The target is the HTH-type transcriptional regulator SarZ, from unclassified Actinomycetota.

Target sequence: MLRIPNIRFLNYINTESKFNIMETNKGIKMVLDILKTLFELKNSLIGQTSKQVHKHNINRSEFITLISICDNEKKSMTELCSDVDLKLGSLTTLIDNLVKKGYAKREFDKKDRRKVLVGLTIKGKNFIKIISKSFEDNSLRKIEKLSVRENKDFFEAINILKKMTEKLKGKD

Starting minibinder sequence: MSSDMSDEEVEELILNLLKSGQFLSYVLTADPERLEPIAKFLGFKNAKELRKYVRDFFKFMQS

The two are predicted to dock like this:
């Protein structure tokens, strides 16, 4: 749909302030185009991975918790709270649900029986494999469609964006 | 002894994992000793750092 400013806005633009407003509008459009492009790129590479998580009846919070359990070292509830930035009560509920669903398990630390450790079951490890494969297959398939030159240009552009992002963060 | 693999052997392992779609799951779930050569080959300080990087990516993906 055509976007037409109202008459009062158009009159404001026709003053000496118009020069500054037009430069601001170009800057705003550039920012919006950047964000839209980055959003579309993210969604293209992630593909249907989020829908795959939901097909296994795992919500977002449960998925993040499960990913944080992936360590072979098994983690205490305290370590997990720190890793996932959740309050203990919320984490306990998520772990209970994951244990009931068969994705996670609790066990006592061999050296400190008061300490409960959380780890993945075989079902949990298989779920991680399924989700990881979904992302890898989609993202690699799309990267493979680019020519060698296009991939080079793409990675060069990403490095430029990283540098600009760090500069923008450092300005307060 | 975790540095027994040559760069060629590490590269072949990574390629096979990528071809099978198992690279990210391997990073997330493999024993740290087995992950260590891959982490060093990719320029990470250690296996724990590589695993955290991938874990943080999956957290971001769900944002």

All structures and binding outcomes described here were predicted by computer, not measured.

## Serine 25 to glycine

The first candidate changed the binder's serine 25 to glycine and was predicted to stabilize the complex. Ser25, in helix 2, had rested against the target's Ile128 and Lys129, whereas glycine only grazed Ser132 and Glu136. Several polar contacts disappeared elsewhere, but the binder's Thr29 now reached Lys129 and its Phe58 reached Phe135. Removing the side chain may have let the helix settle differently. This candidate became the template, the best design so far and the basis for further substitutions.

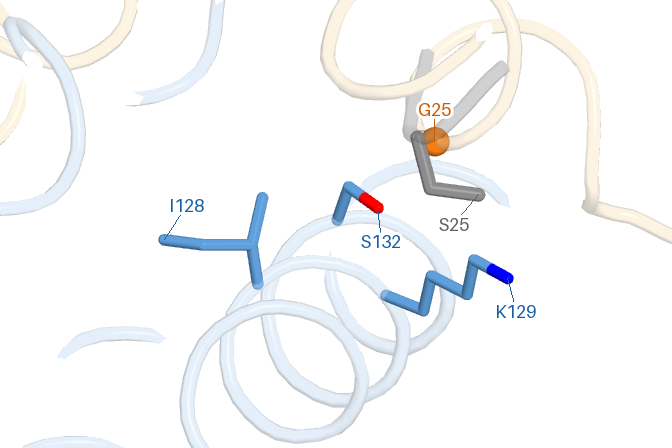
Serine 25 to glycine near the target's Ile128, Lys129 and Ser132, with the old side chain gray, the new one orange and target residues blue. Throughout, dashed lines are the polar contacts of just the one model drawn; the text goes by what most predictions agree on, which may be fewer bonds.

## Positions 55 and 62

Changing arginine 55 to lysine and glutamine 62 to isoleucine, both in helix 4, brought a predicted gain. Lys55 kept arginine's contact with the target's Ile67 and added contact with Cys70, a hydrogen bond to the Ser68 backbone and a salt bridge to Asp71.

Gln62 had touched the target's Phe63 and made a backbone hydrogen bond to Arg60. Isoleucine gave up that bond but nestled among Ser50, Val53, Arg60, Phe63 and Ile64, a partly greasy patch that plausibly suits a nonpolar side chain. Either substitution could have driven the gain, and both entered the template.

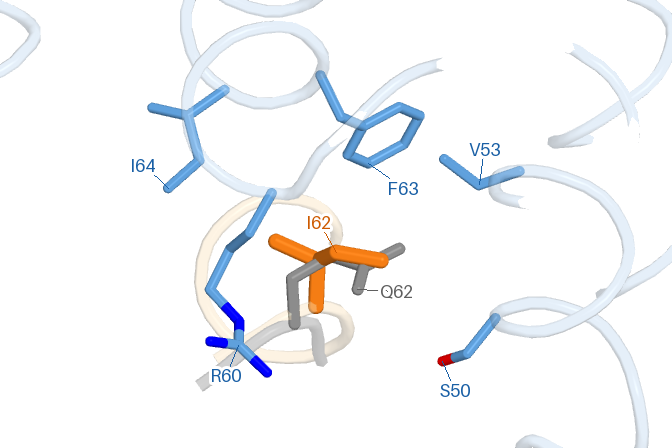
Glutamine 62 to isoleucine among the target's Ser50, Val53, Arg60, Phe63 and Ile64.

## Positions 18, 29 and 31

The next candidate combined leucine 18 to valine, threonine 29 to leucine and aspartate 31 to proline, and was predicted to stabilize the complex. Position 18, in helix 1, stayed at the fringe of the interface. Thr29 had by now only a glancing hold on the target, while leucine lay against Lys125, Ile128 and Lys129. Lysine's long hydrocarbon stem can make a good partner for such a side chain.

In the following loop, Pro31 replaced a hydrogen bond to the target's Asn72 with close packing, joined by the binder's Pro32. All three substitutions were carried forward, their individual contributions unknown.

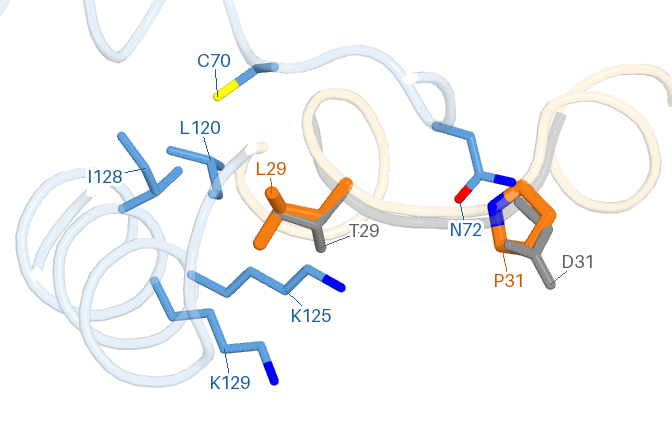
Threonine 29 to leucine and aspartate 31 to proline, with the target's Asn72, Lys125, Ile128 and Lys129.

## Phenylalanine 58 to isoleucine

Phenylalanine 58 to isoleucine gave a predicted loss. From helix 4, the ring had spanned the target's Phe63, Ile67, Ser132 and Phe135, but isoleucine reached only Phe63 and Ile67. The binder's Met61 shifted from Thr49 and Phe63 toward Lys42 and Phe135, and a backbone hydrogen bond that Gly25 had formed with the target's Ser132 disappeared. The smaller side chain probably could not bridge the site, and the template kept Phe58.

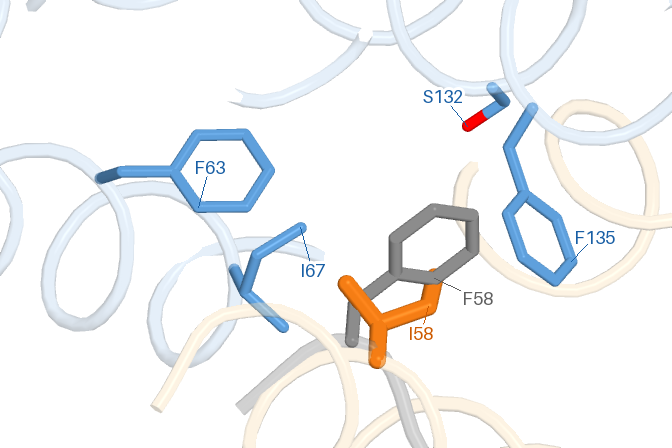
Phenylalanine 58 to isoleucine beside the target's Phe63, Ile67, Ser132 and Phe135.

## Glutamate 49 to alanine

Replacing glutamate 49 with alanine left predicted binding about the same. Although this position lay in helix 4, neither side chain made lasting contact with the target. The template kept glutamate.

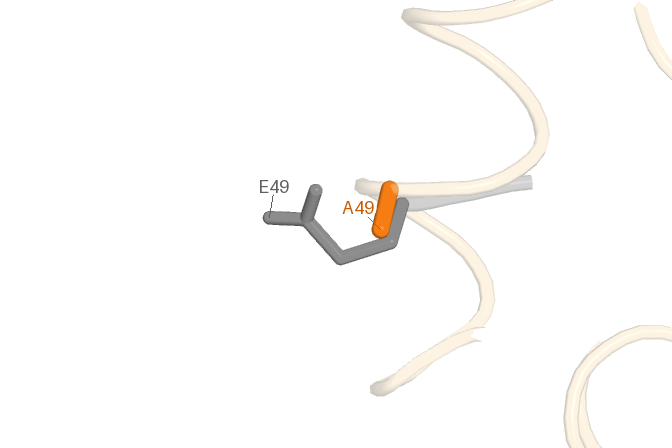
Glutamate 49 to alanine, with no target residue close enough to draw.

## Positions 25 and 32

Glycine 25 to serine, paired with proline 32 to aspartate, made little predicted difference. Serine traded the backbone hydrogen bond to the target's Ser132 for contact with Lys129. Asp32, in helix 3, lost proline's contact with Asn72 and sat near the like-charged Glu73, while the binder's Leu29 picked up Cys70. Glycine's earlier advantage may therefore have depended on its surroundings. Neither substitution was kept.

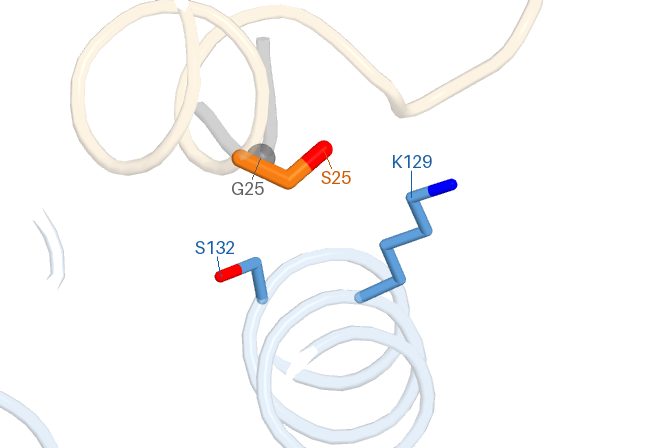
Glycine 25 to serine near the target's Lys129 and Ser132.

## Positions 30 and 58

Together, alanine 30 to glutamate and phenylalanine 58 to leucine were predicted to destabilize the complex. Loop position 30 only brushed the target's Asn72 in either form. Leu58 held on to Ile67 but lost Phe63, Ser132 and Phe135. The resemblance to the isoleucine candidate suggested that losing the ring was the main cost, though glutamate may have contributed. The template stood.

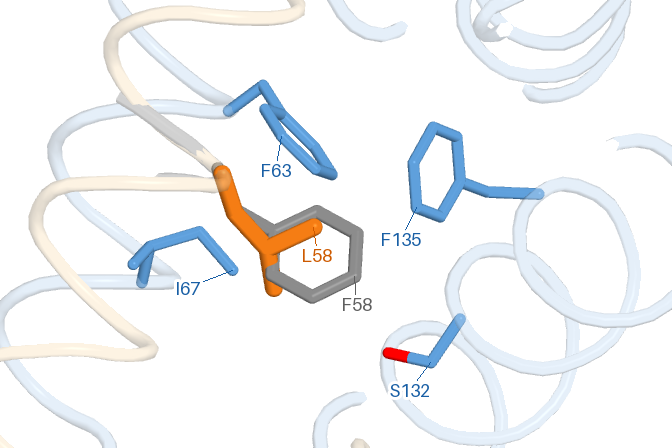
Phenylalanine 58 to leucine with the target's Phe63, Ile67, Ser132 and Phe135.

## Positions 23 and 57

A candidate carrying phenylalanine 23 to valine and phenylalanine 57 to tyrosine showed a large predicted loss. Val23, in helix 2, preserved the backbone hydrogen bond to the target's Glu136 and added packing there. Tyr57, in helix 4, still met the target's Phe135, while the binder's Ile62 slipped off Val53. These modest contact changes did not explain so large a drop, and both phenylalanines stayed.

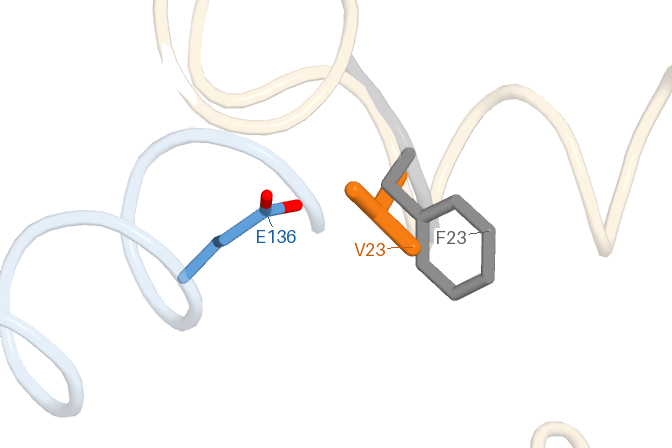
Phenylalanine 23 to valine next to the target's Glu136.

## Aspartate 4 to asparagine

With aspartate 4 changed to asparagine, the predicted stability of the complex was essentially unchanged. The substitution removed a negative charge from a loop near the binder's N-terminus, where neither residue steadily touched the target. It was not adopted.

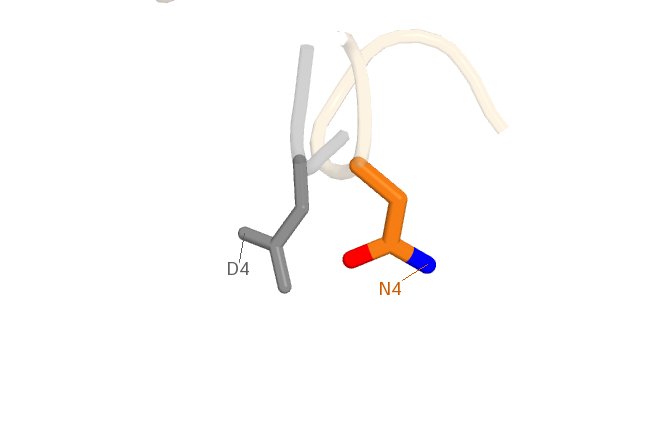
Aspartate 4 to asparagine, too far from the target for any of its residues to be drawn.

## Glutamine 22 to arginine

Glutamine 22 to arginine produced no clear predicted gain or loss. A positive charge in helix 2 could in principle have paired with the target's Glu136, but arginine, like glutamine, only skimmed it and formed no salt bridge. Gln22 remained.

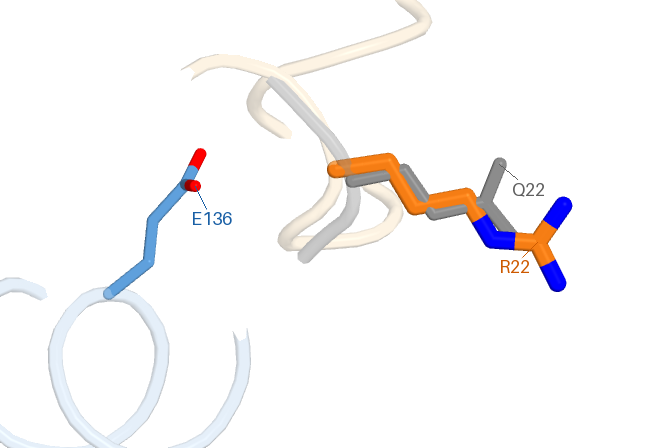
Glutamine 22 to arginine near the target's Glu136.

## Positions 51, 55 and 58

Arginine 51 to glutamate, lysine 55 to glycine and phenylalanine 58 to proline were together predicted to destabilize the complex severely. No reliable binding arrangement emerged, so the new contacts could not be read.

On chemical grounds, the candidate removed Lys55's salt bridge partner role for the target's Asp71, put a negative charge where Arg51 had lain near that aspartate, and deleted the Phe58 ring. Glycine and proline also tend to disrupt helices, so helix 4 itself may have suffered. All three substitutions were discarded.

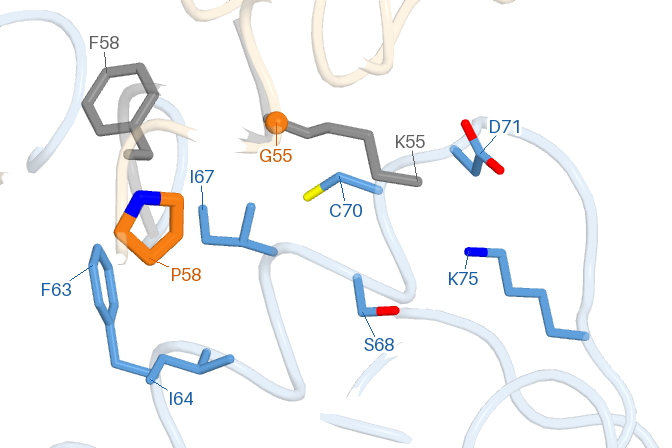
Phenylalanine 58 to proline and lysine 55 to glycine, with the target's Phe63, Ile67, Ser68, Cys70 and Asp71.

## Leucine 28 to isoleucine

Exchanging leucine 28 for isoleucine led to a predicted loss. Leu28, in helix 2, had touched both Cys70 and Ile128 of the target, and isoleucine kept only Ile128. The binder's Pro32 also left Asn72, and its Lys59 lost Ile67 and a hydrogen bond to Ser68. Because these side chains are isomers, shape was the likely cause: isoleucine branches closer to the backbone. Leucine was retained.

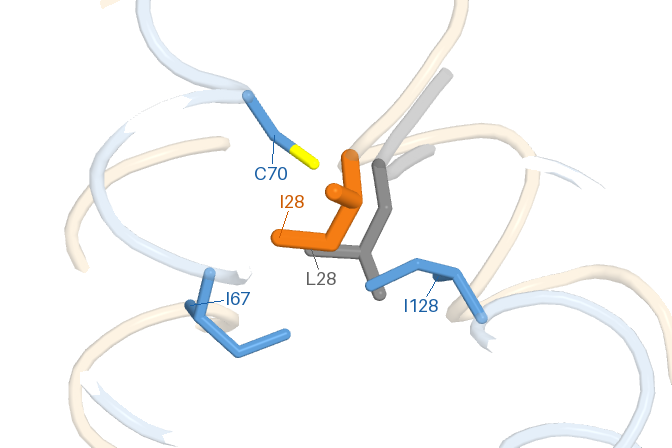
Leucine 28 to isoleucine beside the target's Ile67, Cys70 and Ile128.

## Phenylalanine 58 to valine

Phenylalanine 58 to valine was predicted to destabilize the complex. Like isoleucine, valine met the target's Phe63 and Ile67 but fell short of Ser132 and Phe135. The binder's Met61 shifted in the same way, and Gly25 again lost its hydrogen bond. A salt bridge from the binder's Arg51 to Asp71 evidently did not compensate. Being hydrophobic seemed insufficient here, and the template kept its ring.

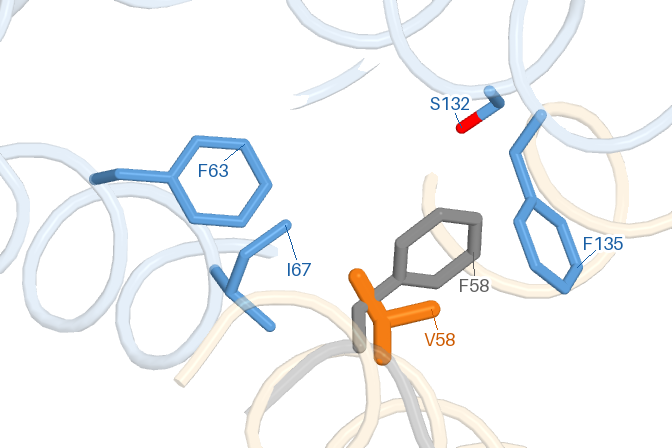
Phenylalanine 58 to valine among the target's Phe63, Ile67, Ser132 and Phe135.

## Positions 7, 27 and 32

Predicted binding held level after aspartate 7 to leucine, valine 27 to alanine and proline 32 to asparagine. Positions 7 and 27, in helices 1 and 2, had no persistent target contact before or after. Asn32 touched the target's Asn72 more lightly than proline had, while the binder's Arg51 gained a salt bridge to Asp71. Pro32 again appeared replaceable, but the template was left as it was.

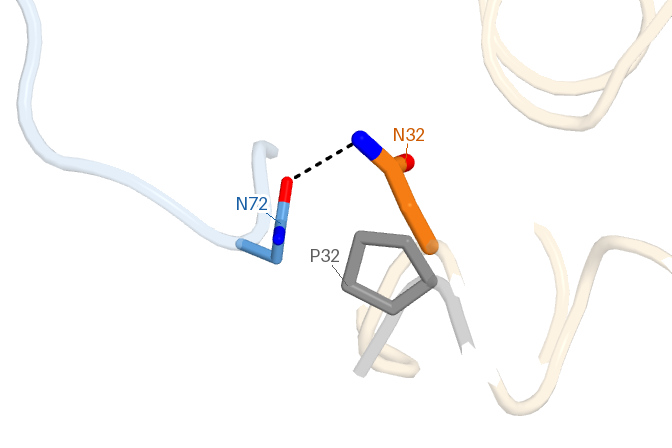
Proline 32 to asparagine next to the target's Asn72.

## Positions 29 and 57

Leucine 29 to tyrosine with phenylalanine 57 to leucine caused a large predicted loss. Tyr29 kept the target's Lys129 but lost Lys125 and Ile128, and the binder's Leu28 came off Ile128 too. Leu57 made only faint contact with the target's Phe135, where the ring had sat firmly. A poorly fitting tyrosine, a lost aromatic contact or both could have been responsible. Neither substitution was carried forward.

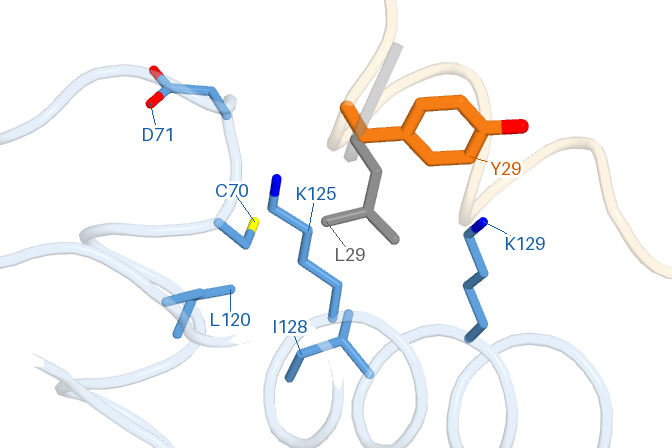
Leucine 29 to tyrosine with the target's Cys70, Lys125, Ile128 and Lys129.

## Positions 25 and 55

Combining glycine 25 to tyrosine with lysine 55 to glutamate resulted in a predicted loss. Tyr25 gave up the hydrogen bond to the target's Ser132 and covered Lys125, Ile128 and Lys129, apparently crowding the binder's Leu28 and Leu29 off Ile128. Glu55 retained Ile67 but lost Cys70, the Ser68 hydrogen bond and the Asp71 salt bridge, which a negative side chain cannot form. The two effects could not be separated, and the template was unchanged.

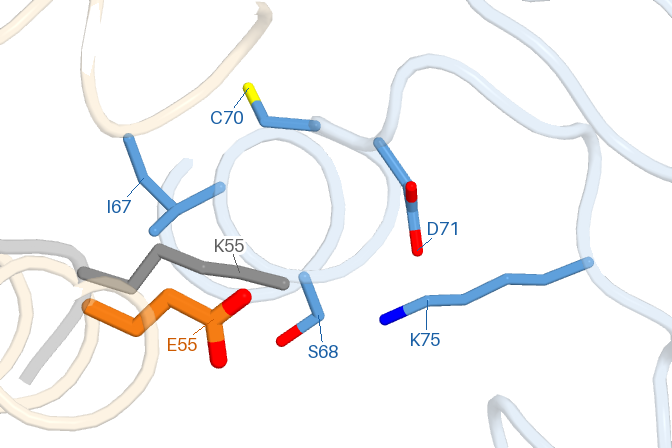
Lysine 55 to glutamate near the target's Ile67, Ser68, Cys70, Asp71 and Lys75.

## What the predictions favor

The best design was the third candidate, carrying Val18, Gly25, Leu29, Pro31, Lys55 and Ile62. It was predicted to bind far better than the starting minibinder, with a confidently modelled interface.

Final sequence: MSSDMSDEEVEELILNLVKSGQFLGYVLLAPPERLEPIAKFLGFKNAKELRKYVKDFFKFMIS

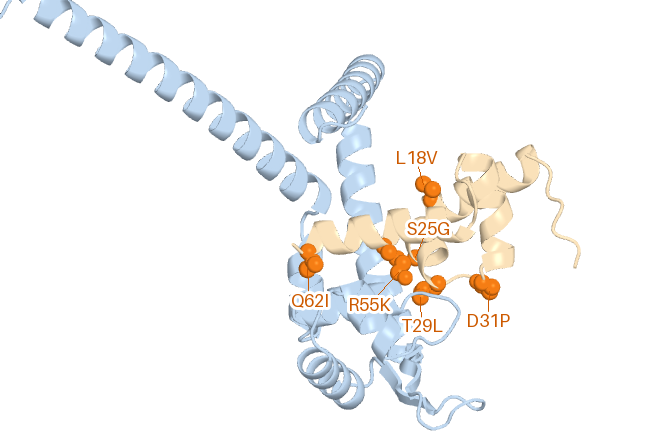
The final complex, with the target pale blue, the binder pale orange and side chains that differ from the start shown as orange spheres.

The predictions favored a largely hydrophobic interface built on binder helices 2 and 4. The clearest preferences, supported by single substitutions, were phenylalanine at 58, reaching from the target's Phe63 and Ile67 to Phe135, and leucine at 28, linking Cys70 and Ile128. The binder's Leu24 and Phe57 flanked Phe135, and its Met61 lay against Ile46, Thr49 and Phe63, though none was varied alone.

Combined substitutions supported leucine at 29 along the target's Lys125, Ile128 and Lys129, isoleucine at 62 near Val53 and Ile64, and lysine at 55 facing Asp71. A small residue suited position 25, in a stretch of binder backbone that hydrogen-bonded to the target's Ser132 and Glu136.

The predictions argued against smaller aliphatic residues at binder position 58 and isoleucine at 28. Less directly, they counted against tyrosine at 25 or 29, a negative charge at 55, helix breakers in helix 4, and replacing Phe23 or Phe57. Substitutions at the edge of the interface or away from it, at 4, 7, 22, 27, 32 and 49, made little predicted difference.